# Side-chain swaps in a minibinder against a PIN domain-containing protein

The target is a PIN domain-containing protein from Enterobacterales.

Target sequence: MLDTHALIWLAGEPEKLSSEAIAILSDDNNRFYFSSVSIQEIAIKTALNKSSFSIDAEAITKGLLSADYLELPMHATHAYNLADLPEMHQDPFDRMLVSQAKIEGLALITNDGNIIKYCSGYISVIECC

Starting binder sequence: FEELRRFLRRSGPEGRREFRRFFRPGGPRRRRFLREARREARSSNFLERRQAKMMIGIFEALA

Predicted complex (target, then binder):
């Protein structure tokens, strides 16, 4: 599963992805997911004029689906298992992505230092930069 | 593809109107985009083929 920043780089600035991330993304034995929560984050933060999130949410969604990336919808089981997360920062989008990765048995591709530091014993984490 | 990625970073109706002028039907920039997309879709590199599909999907969403 790619986190929100990894999706933005994949679609808009693929040269920023690490060689490790490129090697994983180039392996056709892997399946890659994007969360509907990441699309929500993009939409909200674009409306708030956050420069790193200024992305057309519909366009990136349709682009990802056309490239055979798999959508992971948010389910109630992802939400109520937030109580079981390790100590991490309070970003509600990051917390939901970690919960989804755990419940679905997916590795999370991220550059977030707090996720790497606090969640690596909880889920499999792959650094994207 | 880089022109398309710039429009991806422009949300809203004004950005989409500018996209439609820039990539107008029968225009040289639309033709260049389609040639690049066709070439990359035949690449031996799996990620390059997937990126071409992504750019086509983004183009259609903005059009």
């Amino acid at each position: 599963m790619l986190d929100t920043h990894a999706l933005i780089w994949l679609a808009g600035e693929p040269e920023k992805l690490s060689s490790e991330a490129i090697a994983i993304l180039s392996d056709d034995n892997n399946r890659f997911y994007f969360s509907s929560v990441s699309i929500q984050e993009i939409a909200i933060k674009t409306a708030l004029n956050k420069s790193s999130f200024s992305i057309d949410a519909e366009a990136i969604t349709k682009g990802l689906l056309s490239a055979d990336y798999l959508e992971l919808p948010m389910h109630a089981t992802h939400a109520y298992n937030l109580a079981d997360l390790p100590e991490m920062h309070q970003d509600p989008f990051d917390r939901m992505l970690v919960s989804q990765a755990k419940i679905e048995g997916l590795a999370l591709i991220t550059n977030d230092g707090n996720i790497i530091k606090y969640c690596s014993g909880y889920i499999s984490v792959i650094e994207c930069c | 593809f880089e022109e398309l990625r710039r429009f991806l970073r422009r949300s809203g109706p004004e950005g989409r109107r500018e996209f439609r002028r820039f990539f107008r039907p029968g225009g040289p920039r639309r033709r260049r985009f389609l040639r690049e997309a066709r070439r990359e879709a035949r690449s031996s590199n799996f990620l390059e083929r997937r990126q071409a599909k992504m750019m086509i999907g983004i183009f259609e969403a903005l059009a």

All structures and changes in binding described here are computed predictions, not measurements.

## Helix 4 and the loop after helix 1

Round 1 tries I58S. The binder's Ile58, in helix 4, rests against the target's Ala59. The swap is predicted to be affinity-neutral, so the starting design remains the reference, meaning the best design so far. Ser58 still touches Ala59 and adds a hydrogen bond to its backbone, which may offset the loss of hydrophobic bulk.

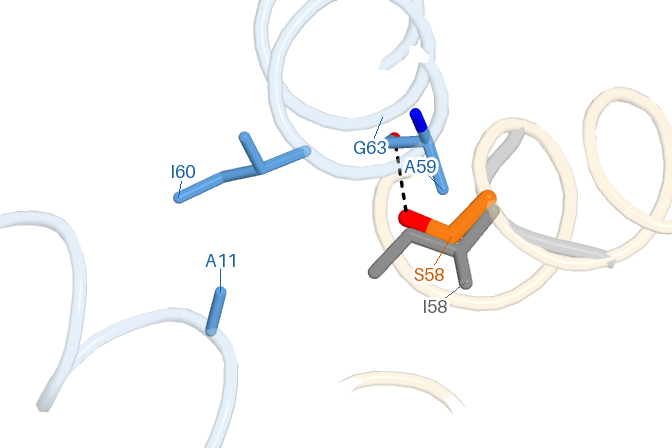
I58S near the target's Ala59, Ile60 and Gly63, with the old side chain in gray, the new one in orange and target residues in blue. In every panel, a dashed line is a polar contact in that particular model; a bond that most other predictions lack is treated as absent in the text.

Round 2 tries S11A in the loop after helix 1, where Ser11 only grazes the target's Thr46, Ile55 and Asp56. The variant is predicted to associate more readily, and it becomes the reference. Ala11 sits against the target's Ile55, and its backbone hydrogen-bonds to Ser54. Dropping a hydroxyl with no firm partner probably lets the loop settle against the nonpolar isoleucine.

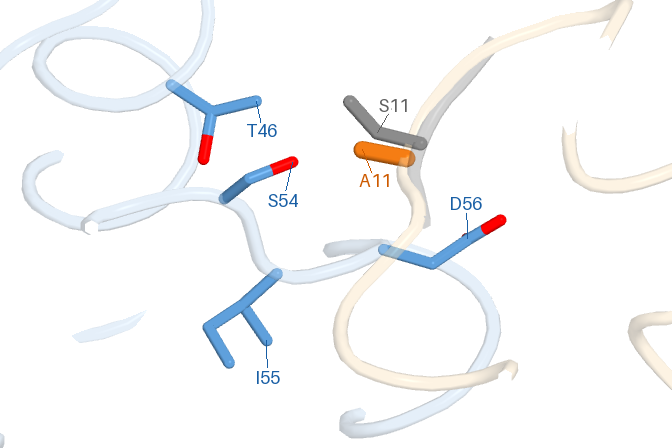
S11A beside the target's Thr46, Ser54, Ile55 and Asp56.

Round 3 tries L47M+M54N in helix 4. Leu47 touches the target's Ile22, Leu25 and Ser26, while Met54 lies among its Leu10, Ala11, Gly63, Ala67 and Tyr69. With these swaps, binding is expected to go down. Met47 loses Ile22, and Asn54 keeps only Gly63 and Ala67. A short polar amide seems a poor fit for that largely nonpolar patch, though either swap could be responsible.

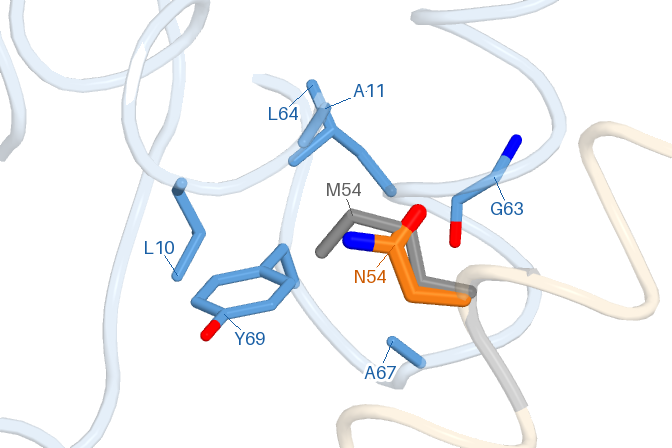
M54N among the target's Leu10, Ala11, Gly63, Ala67 and Tyr69.

## Around the target's Asp56 and Ala67

Round 4 tries R16K+G57S. Arg16, in helix 2, forms salt bridges with the target's Asp56 and Glu58. Gly57, in helix 4, just brushes the target's Lys62, Gly63 and Ser66. What the pair produces is weaker predicted binding. Ser57 gains a hydrogen bond to the Lys62 backbone, but Lys16 pairs only with Asp56, and helix 1 loses some nonpolar contact. Lysine's compact tip may be unable to span the acids as arginine's broad guanidinium does, although the serine could also contribute.

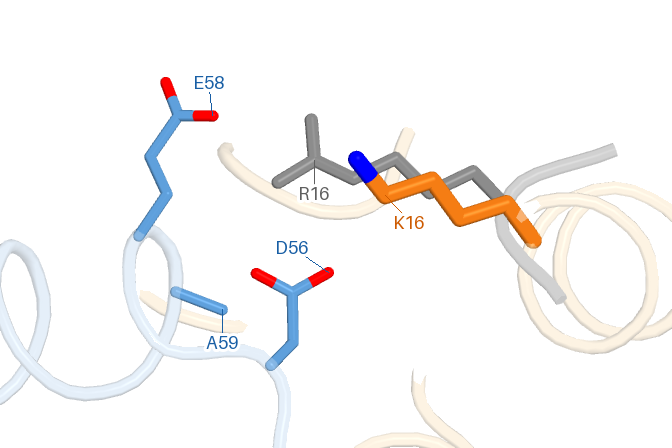
R16K next to the target's Asp56, Glu58 and Ala59.

Round 5 tries R9Y+A11Q. The binder's Arg9 and Ala11 both touch the target's Ile55 and hydrogen-bond to its Ser54 through their backbones, and Arg9 also bonds to the target's Gly12 backbone. The modelled consequence for complex formation is a loss. Tyr9 now bonds to the target's Glu13 and Gln11 to its Ile55 backbone, while the bonds to Ser54 and Gly12 disappear. The original network may hold this stretch in place better than its replacement.

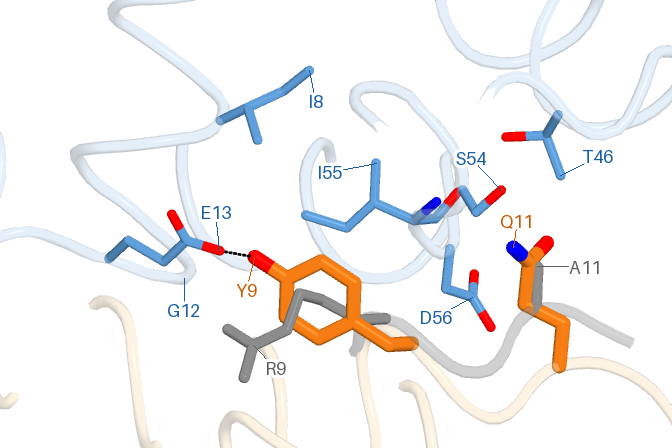
R9Y+A11Q with the target's Gly12, Glu13, Ser54, Ile55 and Asp56.

Round 6 tries L8R+R16F. Leu8, in helix 1, nestles among the target's Ala11, Ile55, Ala59 and Ile60 and shares a backbone hydrogen bond with Asp56. Arg16 pairs with the target's Asp56 and Glu58. This variant is predicted to bind far less tightly than the reference. Arg8 manages only a hydrogen bond to the target's Ala11 backbone, Phe16 finds no lasting partner, and the binder's Arg9 loses its hold too. Putting a charge into a nonpolar site while removing one from an acidic site plausibly compounds the damage.

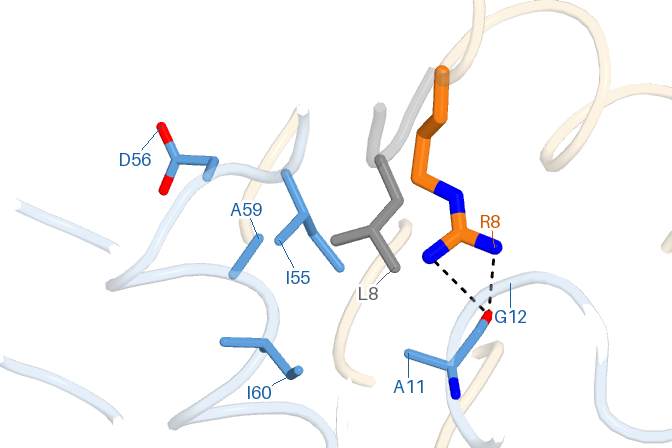
L8R among the target's Ala11, Ile55, Asp56, Ala59 and Ile60.

Round 7 tries R50K+M54T. Arg50 hydrogen-bonds to the backbone of the target's Ala67 and Asp68 and leans on Tyr69, while Met54 fills the neighboring nonpolar patch. The change is computed to be affinity-reducing. Lys50 loses the Asp68 bond, Thr54 reaches only the target's Gly63, and the binder's Lys53 loses its salt bridge to Asp68. Threonine, like asparagine, looks too short for position 54, but neither is tested alone.

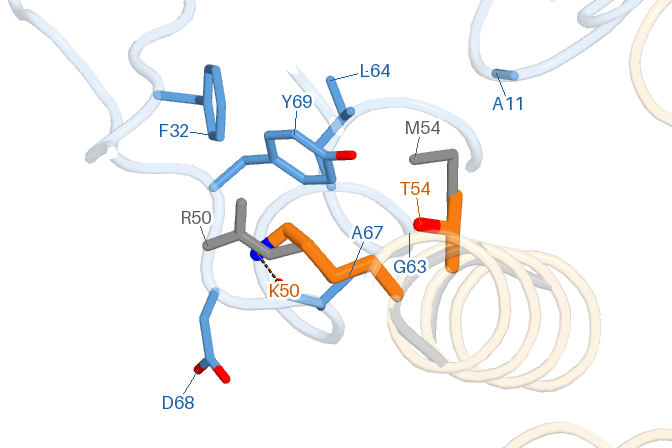
R50K+M54T near the target's Gly63, Ala67, Asp68 and Tyr69.

Round 8 tries R16Q alone, replacing the arginine that bridges the target's Asp56 and Glu58. The variant is expected to associate less readily than the reference. Gln16 merely skims Asp56, and the salt bridges are gone. Together with the lysine and phenylalanine variants, this suggests that the site needs positive charge, and possibly arginine's shape as well.

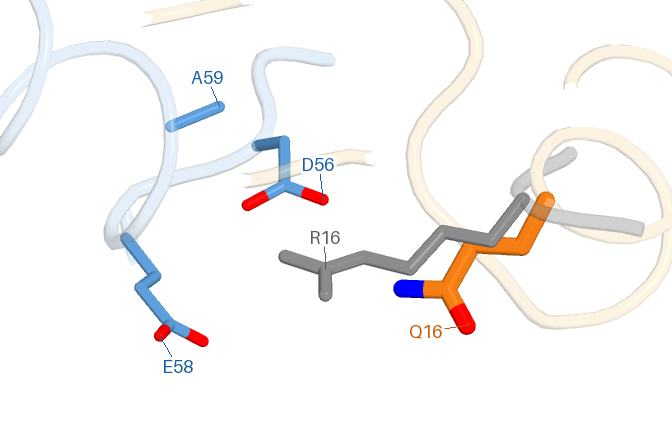
R16Q beside the target's Asp56, Glu58 and Ala59.

## The target's Ile22 to Asp28 stretch

Round 9 tries F46P+L47Y in helix 4. Phe46 lies over the target's Ser26, Asp27 and Asp28, and Leu47 against its Ile22, Leu25 and Ser26. With both swaps applied, predicted binding goes up, and they join S11A in the reference.

Pro46 still touches Ser26 and Asp28, and Tyr47 keeps the leucine's partners. The larger change is nearby, where the binder's Arg49 and Arg50 now form salt bridges with the target's Asp28. Arg50 also trades its bonds to the target backbone at Ala67 and Asp68 for a bond at Leu25. Removing a bulky ring from an acidic loop may give the arginines access, though the tyrosine could matter just as much.

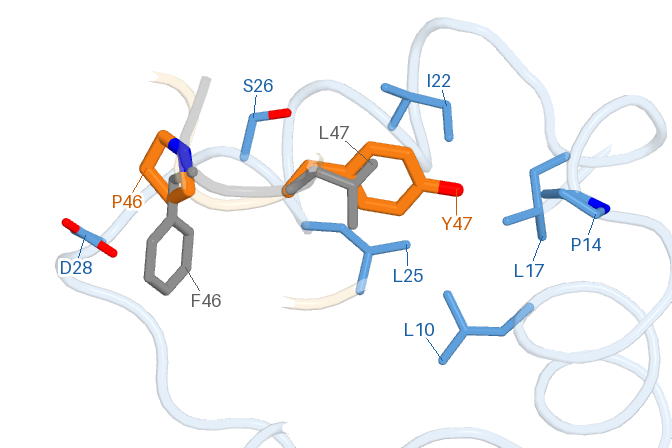
F46P+L47Y with the target's Ile22, Leu25, Ser26 and Asp28.

## The target's Leu10 to Pro14 stretch and the binder's supporting helices

Round 10 tries R5Q+R32E. Arg5, in helix 1, hydrogen-bonds to the target's Ala11 backbone and lies along Ala11, Gly12 and Pro14. Arg32, in helix 3, has no stable contact with the target. The result is weaker modelled binding. Gln5 keeps Gly12 and Pro14 but lets go of Ala11, and Glu32 stays out of the interface. The lost hydrogen bond is a likely cause, although the charge reversal may also count.

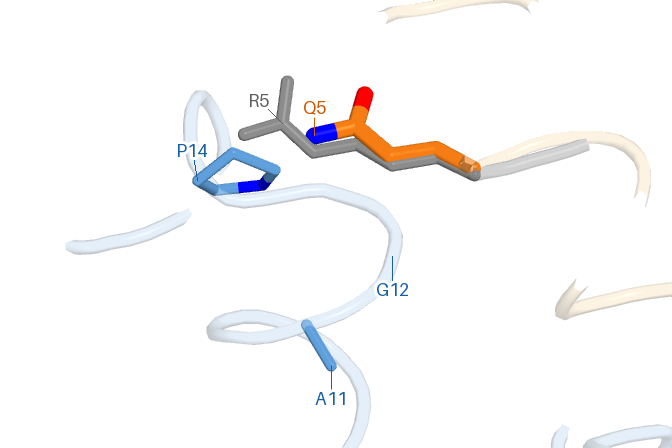
R5Q beside the target's Ala11, Gly12 and Pro14.

Round 11 tries R5Q+Q51M. Both old residues hydrogen-bond to the target's backbone, Arg5 at Ala11 and Gln51, from helix 4, at Leu10. For complex formation, the prediction is a loss. Met51 touches the target's Leu10 and Pro14, and Gln5 its Gly12 and Pro14, but neither bond survives. The added nonpolar contact apparently does not make up for them.

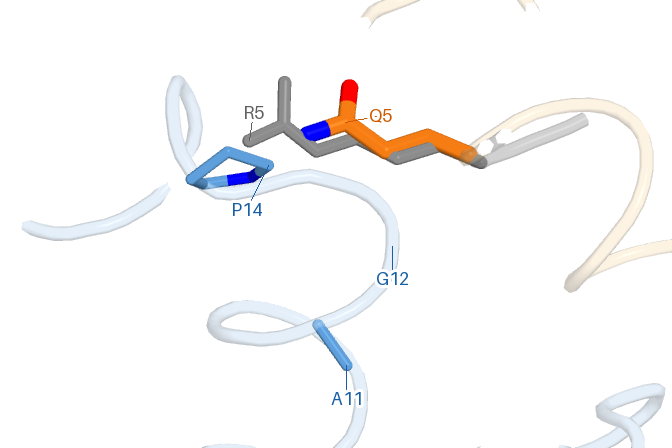
R5Q with the target's Ala11, Gly12 and Pro14.

Round 12 tries R5Q+E36R, changing the arginine at the target's Ala11 together with Glu36, a helix 3 residue outside the interface. The variant is predicted to bind less tightly than the reference. Gln5 touches only the target's Gly12, Arg36 finds no partner, and the binder's Met54 slips off the target's Ala67 and Tyr69. This pair raises the binder's net charge whereas round 10 lowers it, which points to a local problem at position 5.

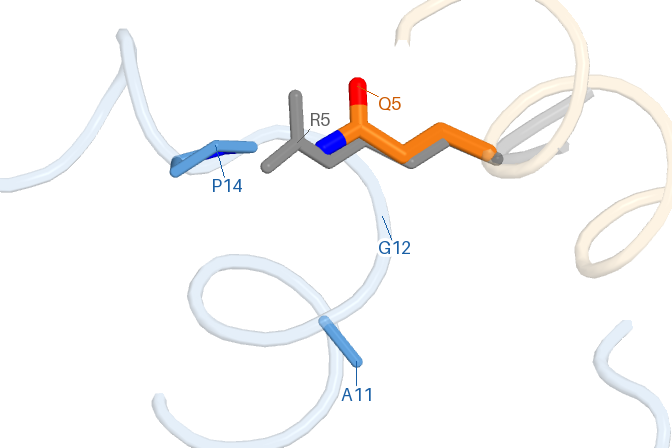
R5Q near the target's Ala11, Gly12 and Pro14.

Round 13 tries F19A in helix 2, where Phe19 makes no persistent contact with the target. The swap is predicted to be affinity-reducing. Ala19 makes no such contact either, so direct interactions do not explain the result. However, the binder's Leu8 loses the target's Ile60, and Arg9 loses the target's Ile55. The ring may brace helix 1 from within the binder.

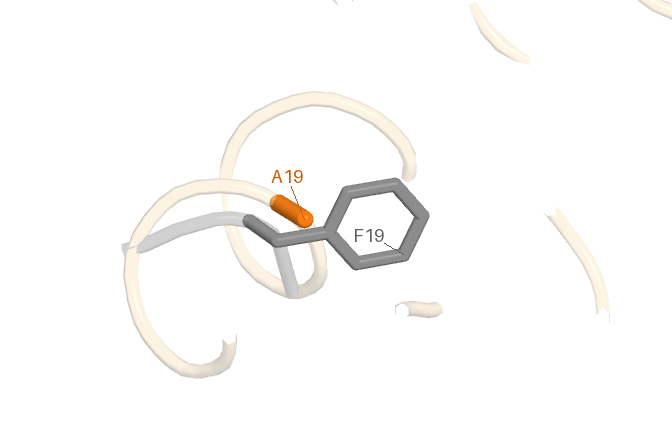
F19A, with no target residue close enough to be drawn.

Round 14 tries R5Q+E40D. Arg5 bonds to the target's Ala11, while Glu40, in helix 3, has no regular partner on the target. The variant is expected to associate less readily than the reference. Asp40 remains unengaged, Gln5 holds only the target's Gly12, and Met54 again loses the target's Ala67 and Tyr69. With so mild a companion swap, R5Q is the likelier cause, though it is not isolated.

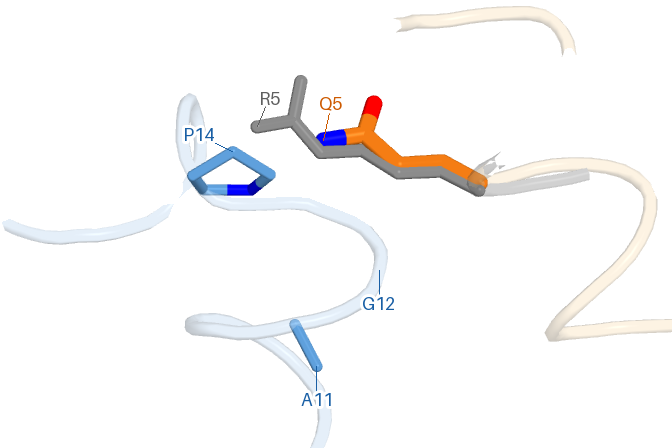
R5Q alongside the target's Ala11, Gly12 and Pro14.

Round 15 tries Q51N+K53R in helix 4. Gln51 bonds to the target's Leu10 backbone, and Lys53 touches the target's Ala67 and pairs with its Asp68. With these swaps, computed binding goes down. Arg53 preserves the lysine's contacts, but Asn51 hardly reaches Leu10, and the binder's Arg9 and Met54 lose some packing. Asparagine is a methylene shorter than glutamine, which may be enough to break the bond.

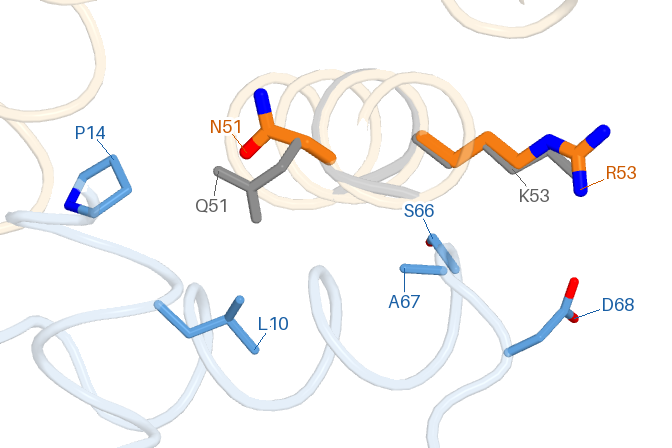
Q51N+K53R with the target's Leu10, Pro14, Ala67 and Asp68.

Round 16 tries R5N alone, replacing the arginine that runs along the target's Ala11, Gly12 and Pro14. The variant is predicted to bind far less tightly than the reference. Asn5 bonds to the Gly12 backbone but loses Ala11 and Pro14. The binder's Leu8 comes away from the target's Ala59 and Ile60, and Arg9 exchanges its Gly12 bond for a salt bridge with the target's Glu13. Read alongside the glutamine variants, this suggests that the long, charged Arg5 helps seat all of helix 1.

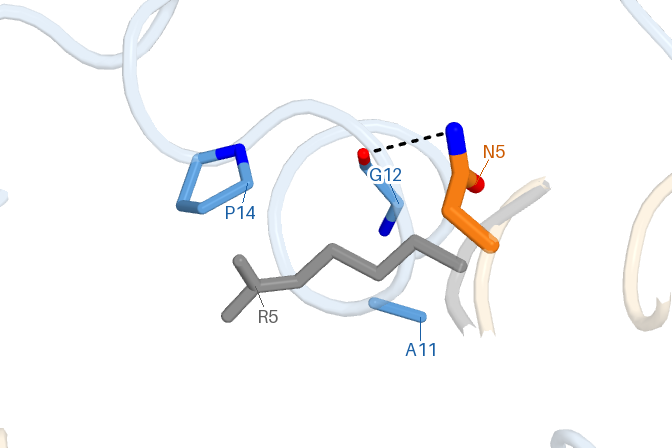
R5N beside the target's Ala11, Gly12 and Pro14.

## The whole interface

The best design overall is the round 9 reference, carrying S11A+F46P+L47Y. It is predicted to bind far better than the starting design, and its interface is modelled with confidence.

Final binder sequence: FEELRRFLRRAGPEGRREFRRFFRPGGPRRRRFLREARREARSSNPYERRQAKMMIGIFEALA

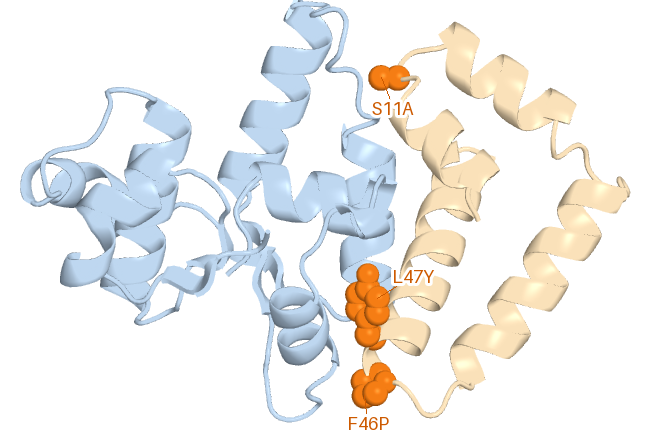
The whole final complex, with the target in pale blue, the binder in pale orange and the side chains that differ from the start as orange spheres.

At the binder's N-terminal end, the predictions favor arginines at positions 5 and 9 to reach the target's backbone at Ala11 and Gly12, a nonpolar Leu8 against the target's Ile55 and Ile60, and a small alanine at position 11. Position 16 does best as an arginine spanning the target's Asp56 and Glu58. Phe19 is worth keeping, probably as internal support.

On helix 4, they favor Pro46 and Tyr47 as a pair, with Arg49 and Arg50 meeting the target's Asp28. Combined swaps also point to a long nonpolar side chain at position 54 and to glutamine at 51 for its reach to the target's Leu10. Position 58 tolerates serine as well as isoleucine.

The predictions argue against shortening side chains that reach the target's backbone, neutralizing position 16, or putting polar or charged groups at positions 8 and 54. A new hydrogen bond is not enough reason to keep a swap, since several variants gain one and still lose predicted affinity.